Scientist: The target is a HEPN domain-containing protein from Archangiaceae: MTARVGTREPMSEVGASNEGGGRGRAMERKAWENLAAARVFLDVEEPCPNAAASRAYYAAYHACWHAMNEAGIPTPEVRSGVYYFLHDPLPQDALEAGVLDRQASEVLDWLVDLRVAADYVVDDLTVELVKEALEMATSFVRRLLGEEPTW

The starting design is an 87-residue minibinder: MSEAEKLTEETFEKLSKIVRESRTTREFSERLKALAAEAIEKMPPEARKEFLELVEELKEKGEFNFTPLQFILFILLFFIEWEAKNS

The predicted pose of the binder on its target:
């Protein structure tokens, strides 16, 4: 919540577009950080596909939130009943807003399912499936945010 | 064990199999959609009818936005609650 002082440095003072700059940059950074973490979980000697799937989902999630925020599109904060617990409206909301096309919305839906499976099903996702998920999440994030920044 | 508990256990066993066996997104998605359809067919006719009416109501309200896996979980929660109410 607290704005970062670094977001107001001289080189970032460009008109009124800076109101969301600190939050937008944080979400963008989180998207890339989660993507990097997913790669690590798959690159270790004993891969952790469930953890990688979770990180891939959150990378796409943050990229999508960044894109929604950049478009100035509010997302309802409150959901009620059992539908709130089971229902993630972000893919459909982003599709309706024009932030995602149908293909991208389906990728996000699919990543949601992988994350839900990783959380609620005892068996591990296969490494092969999660590698495909990571490729799809990487493409999704690049489409929304551009190339991964060099820090 | 109740009918809803049996369906839940059977569905999670099949879900576990889908999770540990699926090697492509197409396979995963197709198998999840098939499992959802199977679960609906296994509900008693009265429960199934009420469920499908609820689905239509949610579609009319613009609130039917489930992924295949979320829909499976929704089916199971519906049947558990229906059974408790009608037993």
């Amino acid at each position: 919540m607290t704005a970062r002082v670094g977001t107001r440095e001289p080189m970032s003072e460009v008109g009124a577009s800076n109101e969301g700059g600190g939050r937008g940059r944080a979400m963008e950074r989180k998207a890339w950080e989660n993507l990097a973490a997913a790669r690590v979980f798959l690159d270790v000697e004993e891969p952790c596909p469930n953890a990688a799937a979770s990180r891939a989902y959150y990378a796409a999630y943050h990229a999508c939130w960044h894109a929604m925020n950049e478009a100035g599109i509010p997302t309802p904060e409150v959901r009620s009943g059992v539908y709130y617990f089971l229902h993630d409206p972000l893919p459909q909301d982003a599709l309706e807003a024009g932030v995602l096309d149908r293909q991208a919305s389906e990728v996000l839906d699919w990543l949601v399912d992988l994350r839900v499976a990783a959380d609620y099903v005892v068996d591990d996702l296969t490494v092969e499936l999660v590698k495909e998920a990571l490729e799809m999440a990487t493409s999704f994030v690049r489409r929304l945010l551009g190339e991964e920044p060099t820090w | 064990m109740s009918e809803a508990e049996k369906l839940t256990e059977e569905t999670f066993e099949k879900l576990s199999k889908i999770v540990r066996e699926s090697r492509t997104t197409r396979e995963f998605s197709e198998r999840l959609k098939a499992l959802a359809a199977e679960a609906i067919e296994k509900m008693p006719p009265e429960a199934r009818k009420e469920f499908l009416e609820l689905v239509e109501e949610l579609k009319e309200k613009g609130e039917f936005n489930f992924t295949p896996l979320q829909f499976i979980l929704f089916i199971l929660l519906f049947f558990i609650e229906w059974e408790a109410k009608n037993s």

How does it sit?

Colleague: Every structure and binding effect here is computed, and none is measured. The binder's first helix lies along the target's Val121 to Leu125 loop. Its second meets target Trp110, Leu114, Leu129 and Met136. Its fourth helix and the preceding loop run from target Asp113 across to Tyr83, Leu86 and His87.

Scientist: Taking that as the parent, does p.Leu58Ile + p.Phe74Trp bind more tightly?

Colleague: No, predicted binding is essentially unchanged. Binder position 58 only grazes target Tyr83 with either side chain. Trp74 keeps phenylalanine's contact with that tyrosine but loses target Leu86, so the larger ring brings no evident benefit.

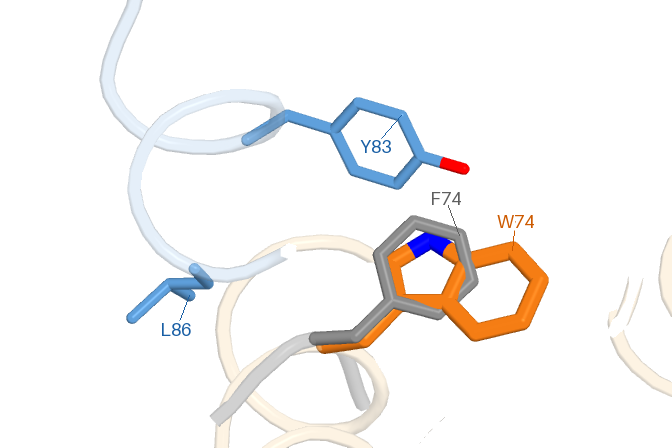
The p.Phe74Trp swap beside target Tyr83 and Leu86, with the old side chain gray, the new one orange and target residues blue. Here and below, any dashes link polar atoms that lie close in one sampled model; some don't hold up in repeat predictions, and the text doesn't count them.

Scientist: How would you rate p.Phe12Trp + p.Leu32Lys for affinity?

Colleague: Strongly negative, by prediction. Binder Trp12, like phenylalanine, merely brushes the target loop, while Lys32 gains a salt bridge to target Asp113. Those contacts don't explain the drop. Replacing a leucine with a charge might disturb the binder's own packing, but neither swap is isolated.

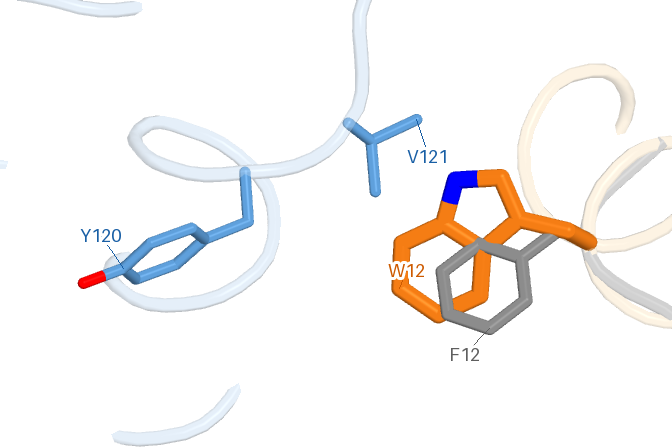
The p.Phe12Trp swap near target Tyr120 and Val121, with the old binder laid onto the new pose.

Scientist: Might p.Leu58Ala + p.Gln70Tyr bind more poorly?

Colleague: No, similar binding is expected. Binder Ala58 loses a marginal contact with target Tyr83. Tyr70 gives up glutamine's hydrogen bond to the target Leu86 backbone but reaches target Val112 and Val116, perhaps an even trade of polar for nonpolar contact.

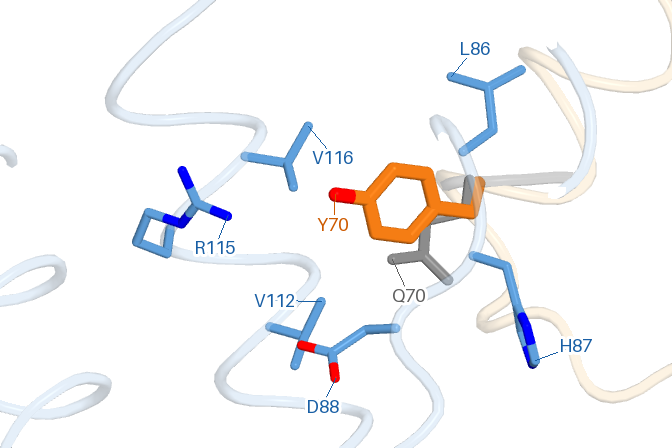
The p.Gln70Tyr swap among target Leu86, His87, Asp88, Val112 and Val116.

Scientist: Would p.Leu54Arg + p.Asn65His + p.Leu69Tyr be a gain or a loss?

Colleague: A large predicted loss. Binder Arg54 loses leucine's light touch on target Tyr83, and His65 keeps asparagine's partners. Tyr69 retains the backbone hydrogen bond to target Asp113 but exchanges target Ala117 for Val121. A ring may fit poorly against that helix, though the other swaps could contribute.

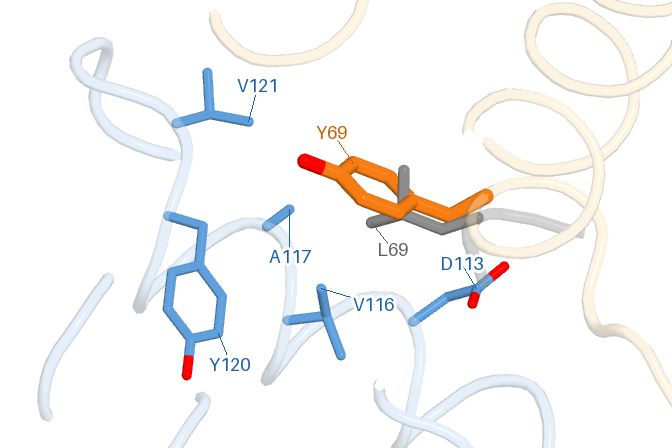
The p.Leu69Tyr swap near target Asp113, Val116, Ala117 and Val121.

Scientist: Does p.Arg20Ile + p.Ser22Ile + p.Leu69Trp tighten binding?

Colleague: No, predicted binding is far weaker. The variant has no reliable placement, so its contacts can't be read. In the parent, Arg20 pairs with target Asp123, Ser22 makes a backbone hydrogen bond to target Thr126, and Leu69 rests against the target helix. Any of these could be disrupted.

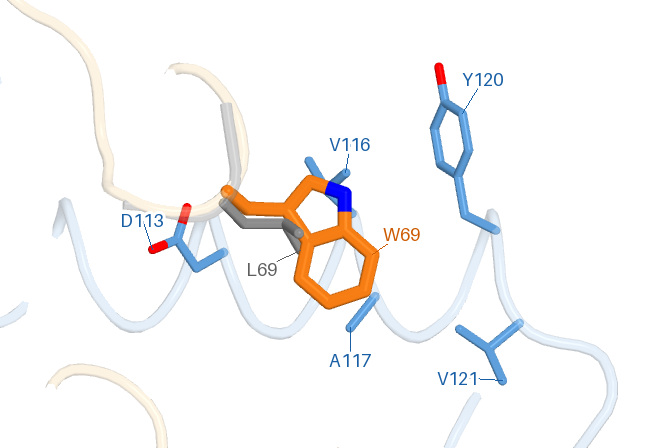
The p.Leu69Trp swap with target Asp113, Val116, Ala117, Tyr120 and Val121.

Scientist: Is p.Arg23Lys + p.Thr25Met + p.Thr67Ser positive, negative or null?

Colleague: Positive, the prediction says, and this becomes the parent. Binder Met25 loses threonine's side-chain hydrogen bond to target Glu132 but keeps the backbone one, and adds target Leu114, Leu129 and Ala133 to Trp110 and Met136. Lys23 loses the salt bridge to target Glu128, while Ser67 still hydrogen-bonds to target Asp113. Flexible methionine filling a hydrophobic patch is a plausible cause, though the credit belongs to the trio.

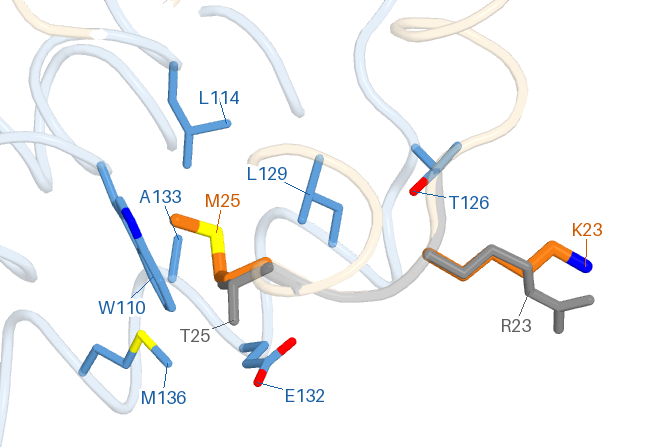
The p.Thr25Met and p.Arg23Lys swaps with target Trp110, Leu114, Leu129, Glu132 and Met136.

Scientist: Should we expect poorer binding from p.Leu15Asp + p.Val19Gln?

Colleague: Yes, much poorer binding is expected, with no dependable docking. The parent's Leu15 skims target Val121, and its Val19 nestles against target Val121, Asp123 and Leu125. Polar replacements probably pay for shedding water on this largely greasy surface.

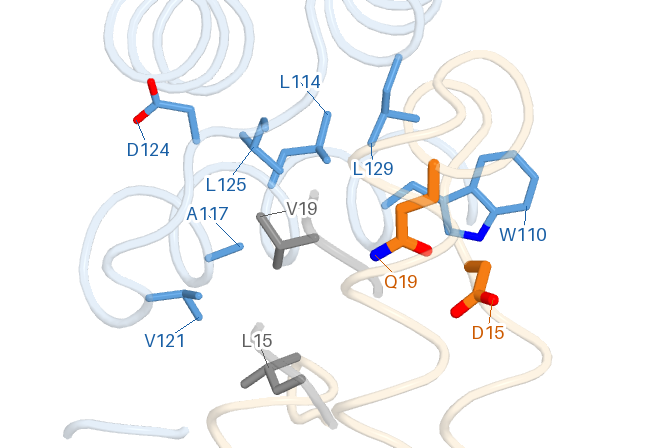
The p.Val19Gln and p.Leu15Asp swaps near target Val121 and Leu125, with the variant laid onto the parent's pose.

Scientist: Is p.Glu21Leu + p.Leu77Tyr a gain or a loss?

Colleague: Neither, as modelled. Binder position 21 hardly reaches target Thr126 either way. Tyr77 keeps target Leu86 and trades Tyr83 for Val82, apparently an equivalent way to cover that loop.

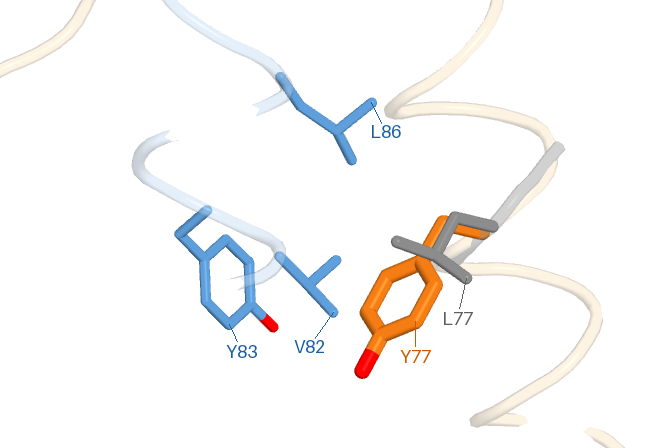
The p.Leu77Tyr swap beside target Val82, Tyr83 and Leu86.

Scientist: Does p.Arg20Met + p.Ser29Asp + p.Asn65Tyr bind more tightly than the parent?

Colleague: No, computed binding hardly moves. Binder Met20 still touches target Asp123, without the salt bridge. Asp29 keeps a hydrogen bond to target Trp110 but sits near the like charges of target Glu106 and Asp113. Tyr65 stays against target His87 while losing a backbone bond to target Asp88. The contacts look poorer, so they don't explain the level result.

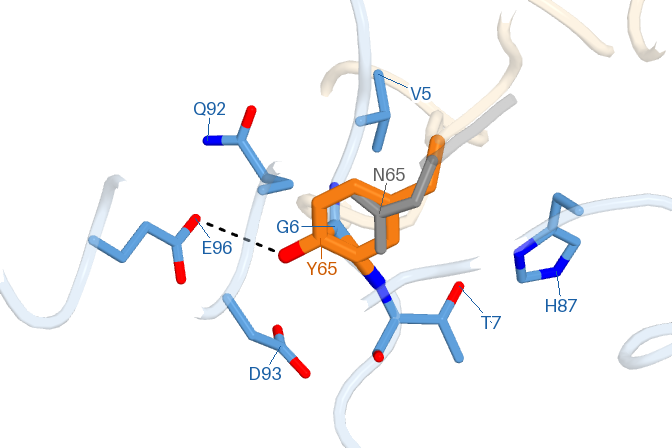
The p.Asn65Tyr swap near target His87, Gln92, Asp93 and Glu96.

Scientist: What rating does p.Phe28Met + p.Gln70Ile get?

Colleague: Null, most likely. Binder Met28 holds target Leu114 and Leu125 but lets go of Asp113 and Leu129. Ile70 loses the hydrogen bond to target Leu86 and touches Val116 in place of Val112. Both remain on nonpolar surface, which may be enough.

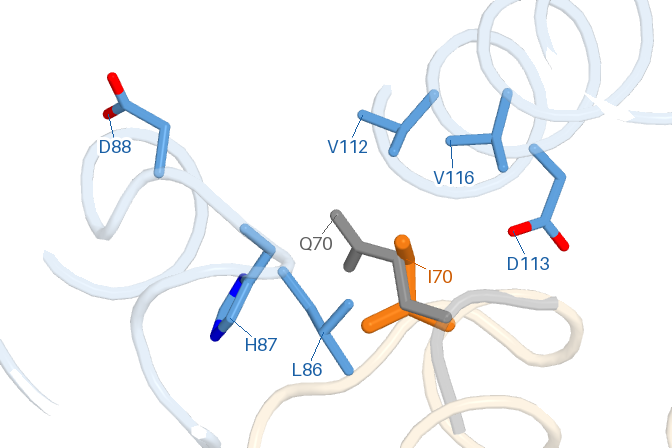
The p.Gln70Ile swap among target Leu86, Val112 and Val116.

Scientist: Might p.Ser16His + p.Leu69Trp weaken binding?

Colleague: Yes, poorer binding is expected. Binder His16 keeps serine's hydrogen bond to target Asp123, and both new residues add contact with target Val121. Elsewhere, however, binder Lys23, Asn65 and Phe74 each lose a contact. The bulky Trp69 may nudge the binder out of position.

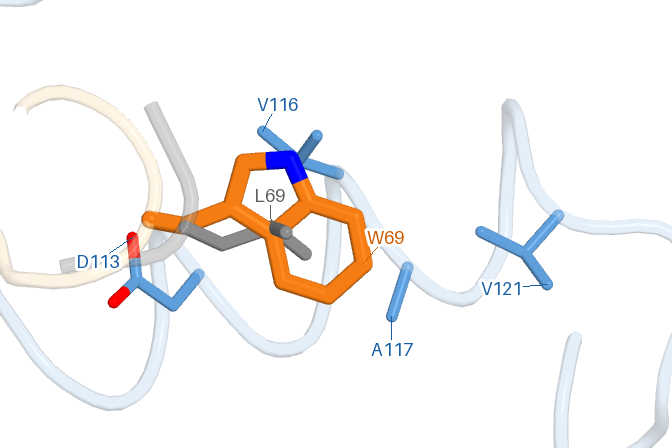
The p.Leu69Trp swap against target Asp113, Val116, Ala117 and Val121.

Scientist: Gain or loss for p.Thr24Ser + p.Pro68Arg + p.Leu77Gly?

Colleague: Neither is predicted. Binder position 24 stays at the fringe, and Arg68 makes a backbone hydrogen bond to target Asp113, which proline's nitrogen cannot donate. Gly77 gives up target Tyr83 and Leu86. Either these changes cancel or each matters little.

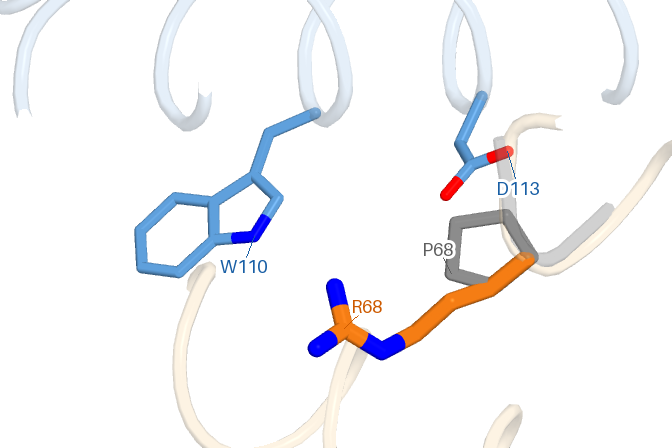
The p.Pro68Arg swap near target Trp110 and Asp113.

Scientist: Does p.Ser16Arg + p.Leu73Phe bind more tightly?

Colleague: Yes, tighter binding is predicted, and both swaps enter the parent. Binder Arg16 replaces serine's hydrogen bond to target Asp123 with a salt bridge and also lies along target Val122. Phe73 contacts target Val116 where leucine met Tyr120. A long, positive side chain suits that acidic loop, though the phenylalanine may help too.

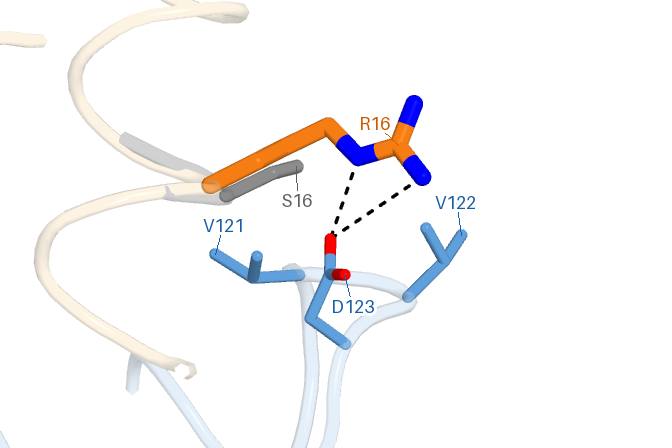
The p.Ser16Arg swap beside target Val121, Val122 and Asp123.

Scientist: How do you rate p.Arg16Leu + p.Leu69Met?

Colleague: Strongly negative in the prediction. Binder Leu16 touches only target Val121, and the salt bridge to Asp123 is gone. Met69 keeps all of leucine's partners. That points toward the lost charge pair, although methionine could fit less well despite similar contacts.

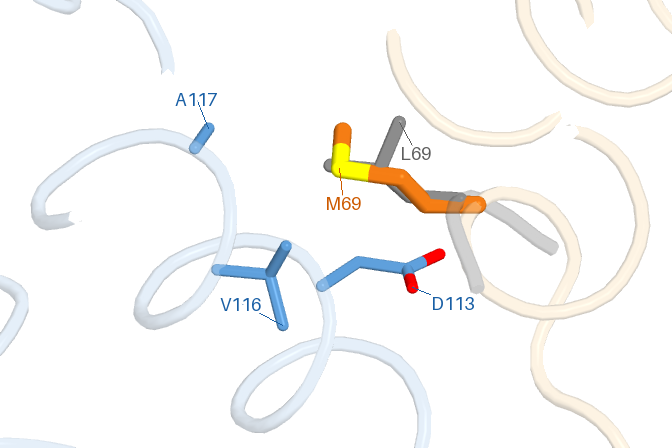
The p.Leu69Met swap against target Asp113, Val116 and Ala117.

Scientist: Might p.Arg16Asp + p.Met25Ala + p.Leu77Gln bind more poorly?

Colleague: Yes, far poorer binding is expected. Binder Asp16 puts a negative charge beside target Asp123. Ala25 keeps target Trp110 and the backbone bond to Glu132 but vacates the rest of the hydrophobic patch. Gln77 loses target Leu86. Since glycine at 77 is tolerated in another variant, the first two swaps seem likelier causes.

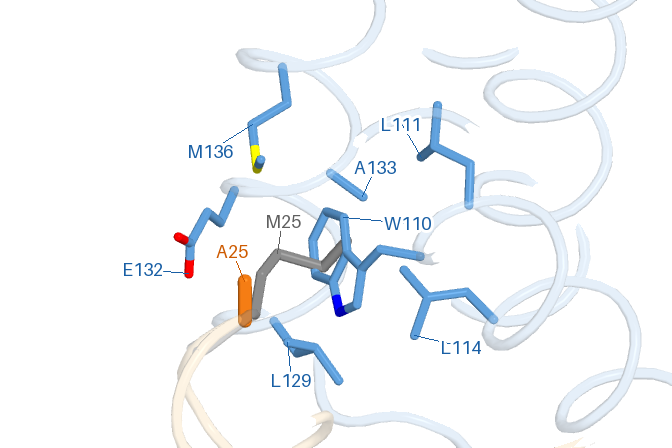
The p.Met25Ala swap with target Trp110, Leu114, Leu129, Glu132 and Met136.

Scientist: Would p.Leu15Ile + p.Gln70Ile + p.Phe74Met be a gain or a loss?

Colleague: Neither, by computation. Binder Ile15 preserves the nonpolar contact with target Val121. Ile70 keeps target Leu86 and exchanges His87 for Val116. Position 74 has no persistent target contact in this parent or the variant, so little changes at the interface.

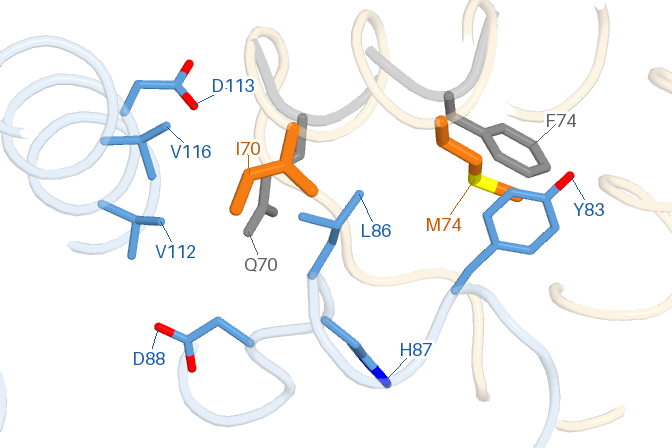
The p.Gln70Ile and p.Phe74Met swaps near target Tyr83, Leu86, His87 and Val116.

Scientist: Does p.Phe12Tyr + p.Gln70Glu bind more tightly?

Colleague: Yes, it is predicted to, and it becomes the parent. Binder Phe12 has no lasting target contact, whereas Tyr12 meets target Val121 and hydrogen-bonds to the Val122 backbone, presumably through its hydroxyl. Glu70 leaves target Leu86, stays against His87 and hydrogen-bonds to the Asp88 backbone. Binder Glu63 and Phe66 also engage target Tyr84, though a few other contacts lapse. Either swap could drive the gain.

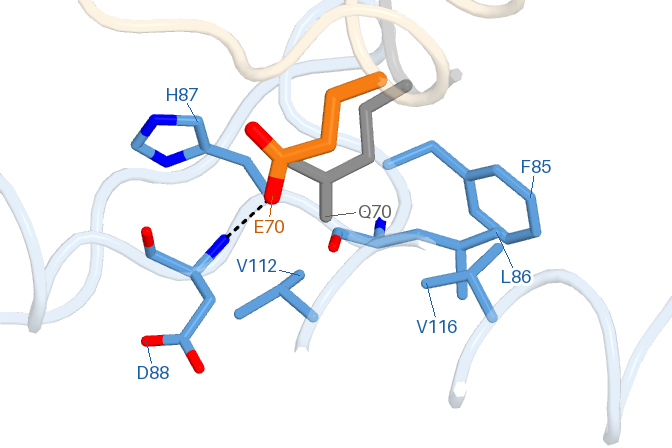
The p.Gln70Glu swap beside target Leu86, His87 and Asp88.

Scientist: Is p.Ala37Lys + p.Glu81Gly positive, negative or null?

Colleague: Negative, most likely. Binder position 37 makes no regular target contact either way. Gly81 removes glutamate's hydrogen bond and packing with target Tyr83, and binder Glu63, Phe66 and Phe74 lose contacts with the same loop. Glu81 may steady that edge, and glycine may also loosen the helix.

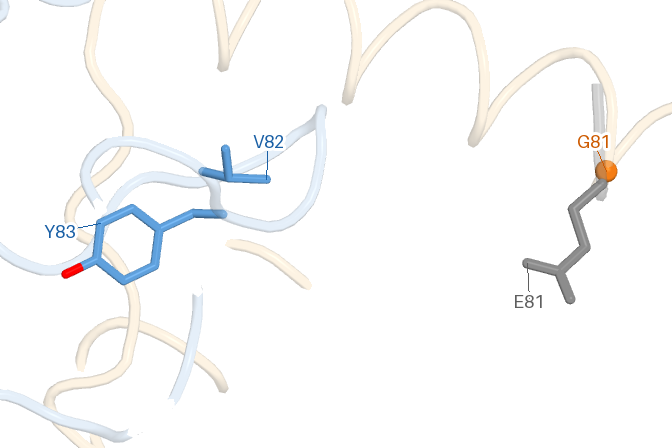
The p.Glu81Gly swap near target Val82 and Tyr83.

Scientist: Which design comes out best overall?

Colleague: The one carrying p.Phe12Tyr + p.Ser16Arg + p.Arg23Lys + p.Thr25Met + p.Thr67Ser + p.Gln70Glu + p.Leu73Phe. It is predicted to bind far better than the start, with a confidently modelled interface. Its sequence is: MSEAEKLTEETYEKLRKIVRESKTMREFSERLKALAAEAIEKMPPEARKEFLELVEELKEKGEFNFSPLEFIFFILLFFIEWEAKNS

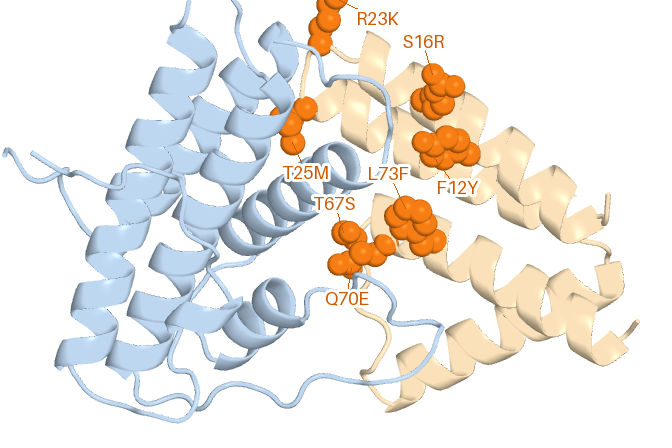
The whole final complex, with the target pale blue, the binder pale orange and side chains that differ from the start as orange spheres.

Scientist: So what does this target want from a binder?

Colleague: The swaps come in groups, so individual preferences are inferences. Along the target's Val121 to Leu125 loop, the predictions favor binder Tyr12 reaching the backbone, nonpolar residues at 15 and 19, and Arg16 pairing with target Asp123. They favor Met25 in the patch around target Trp110, Leu114 and Met136, with a hydrophobic neighbor at 28.

Against the target's Asp113 to Ala117 stretch, they favor a small hydrogen-bonding residue at binder 67, leucine at 69 and phenylalanine at 73. Along the target's Tyr83 to Asp88 loop, they favor binder Glu70 and Glu81 as hydrogen-bond partners. Binder positions 58, 74 and 77 look permissive, and 70 tolerates nonpolar residues without a predicted gain.

The predictions argue against polar residues at binder 15 and 19 together, losing the positive charge at 16, and shrinking 25 or 81. They also argue against replacing Leu69, since every variant that does so, particularly with a ring, raises the same concern: weaker predicted binding.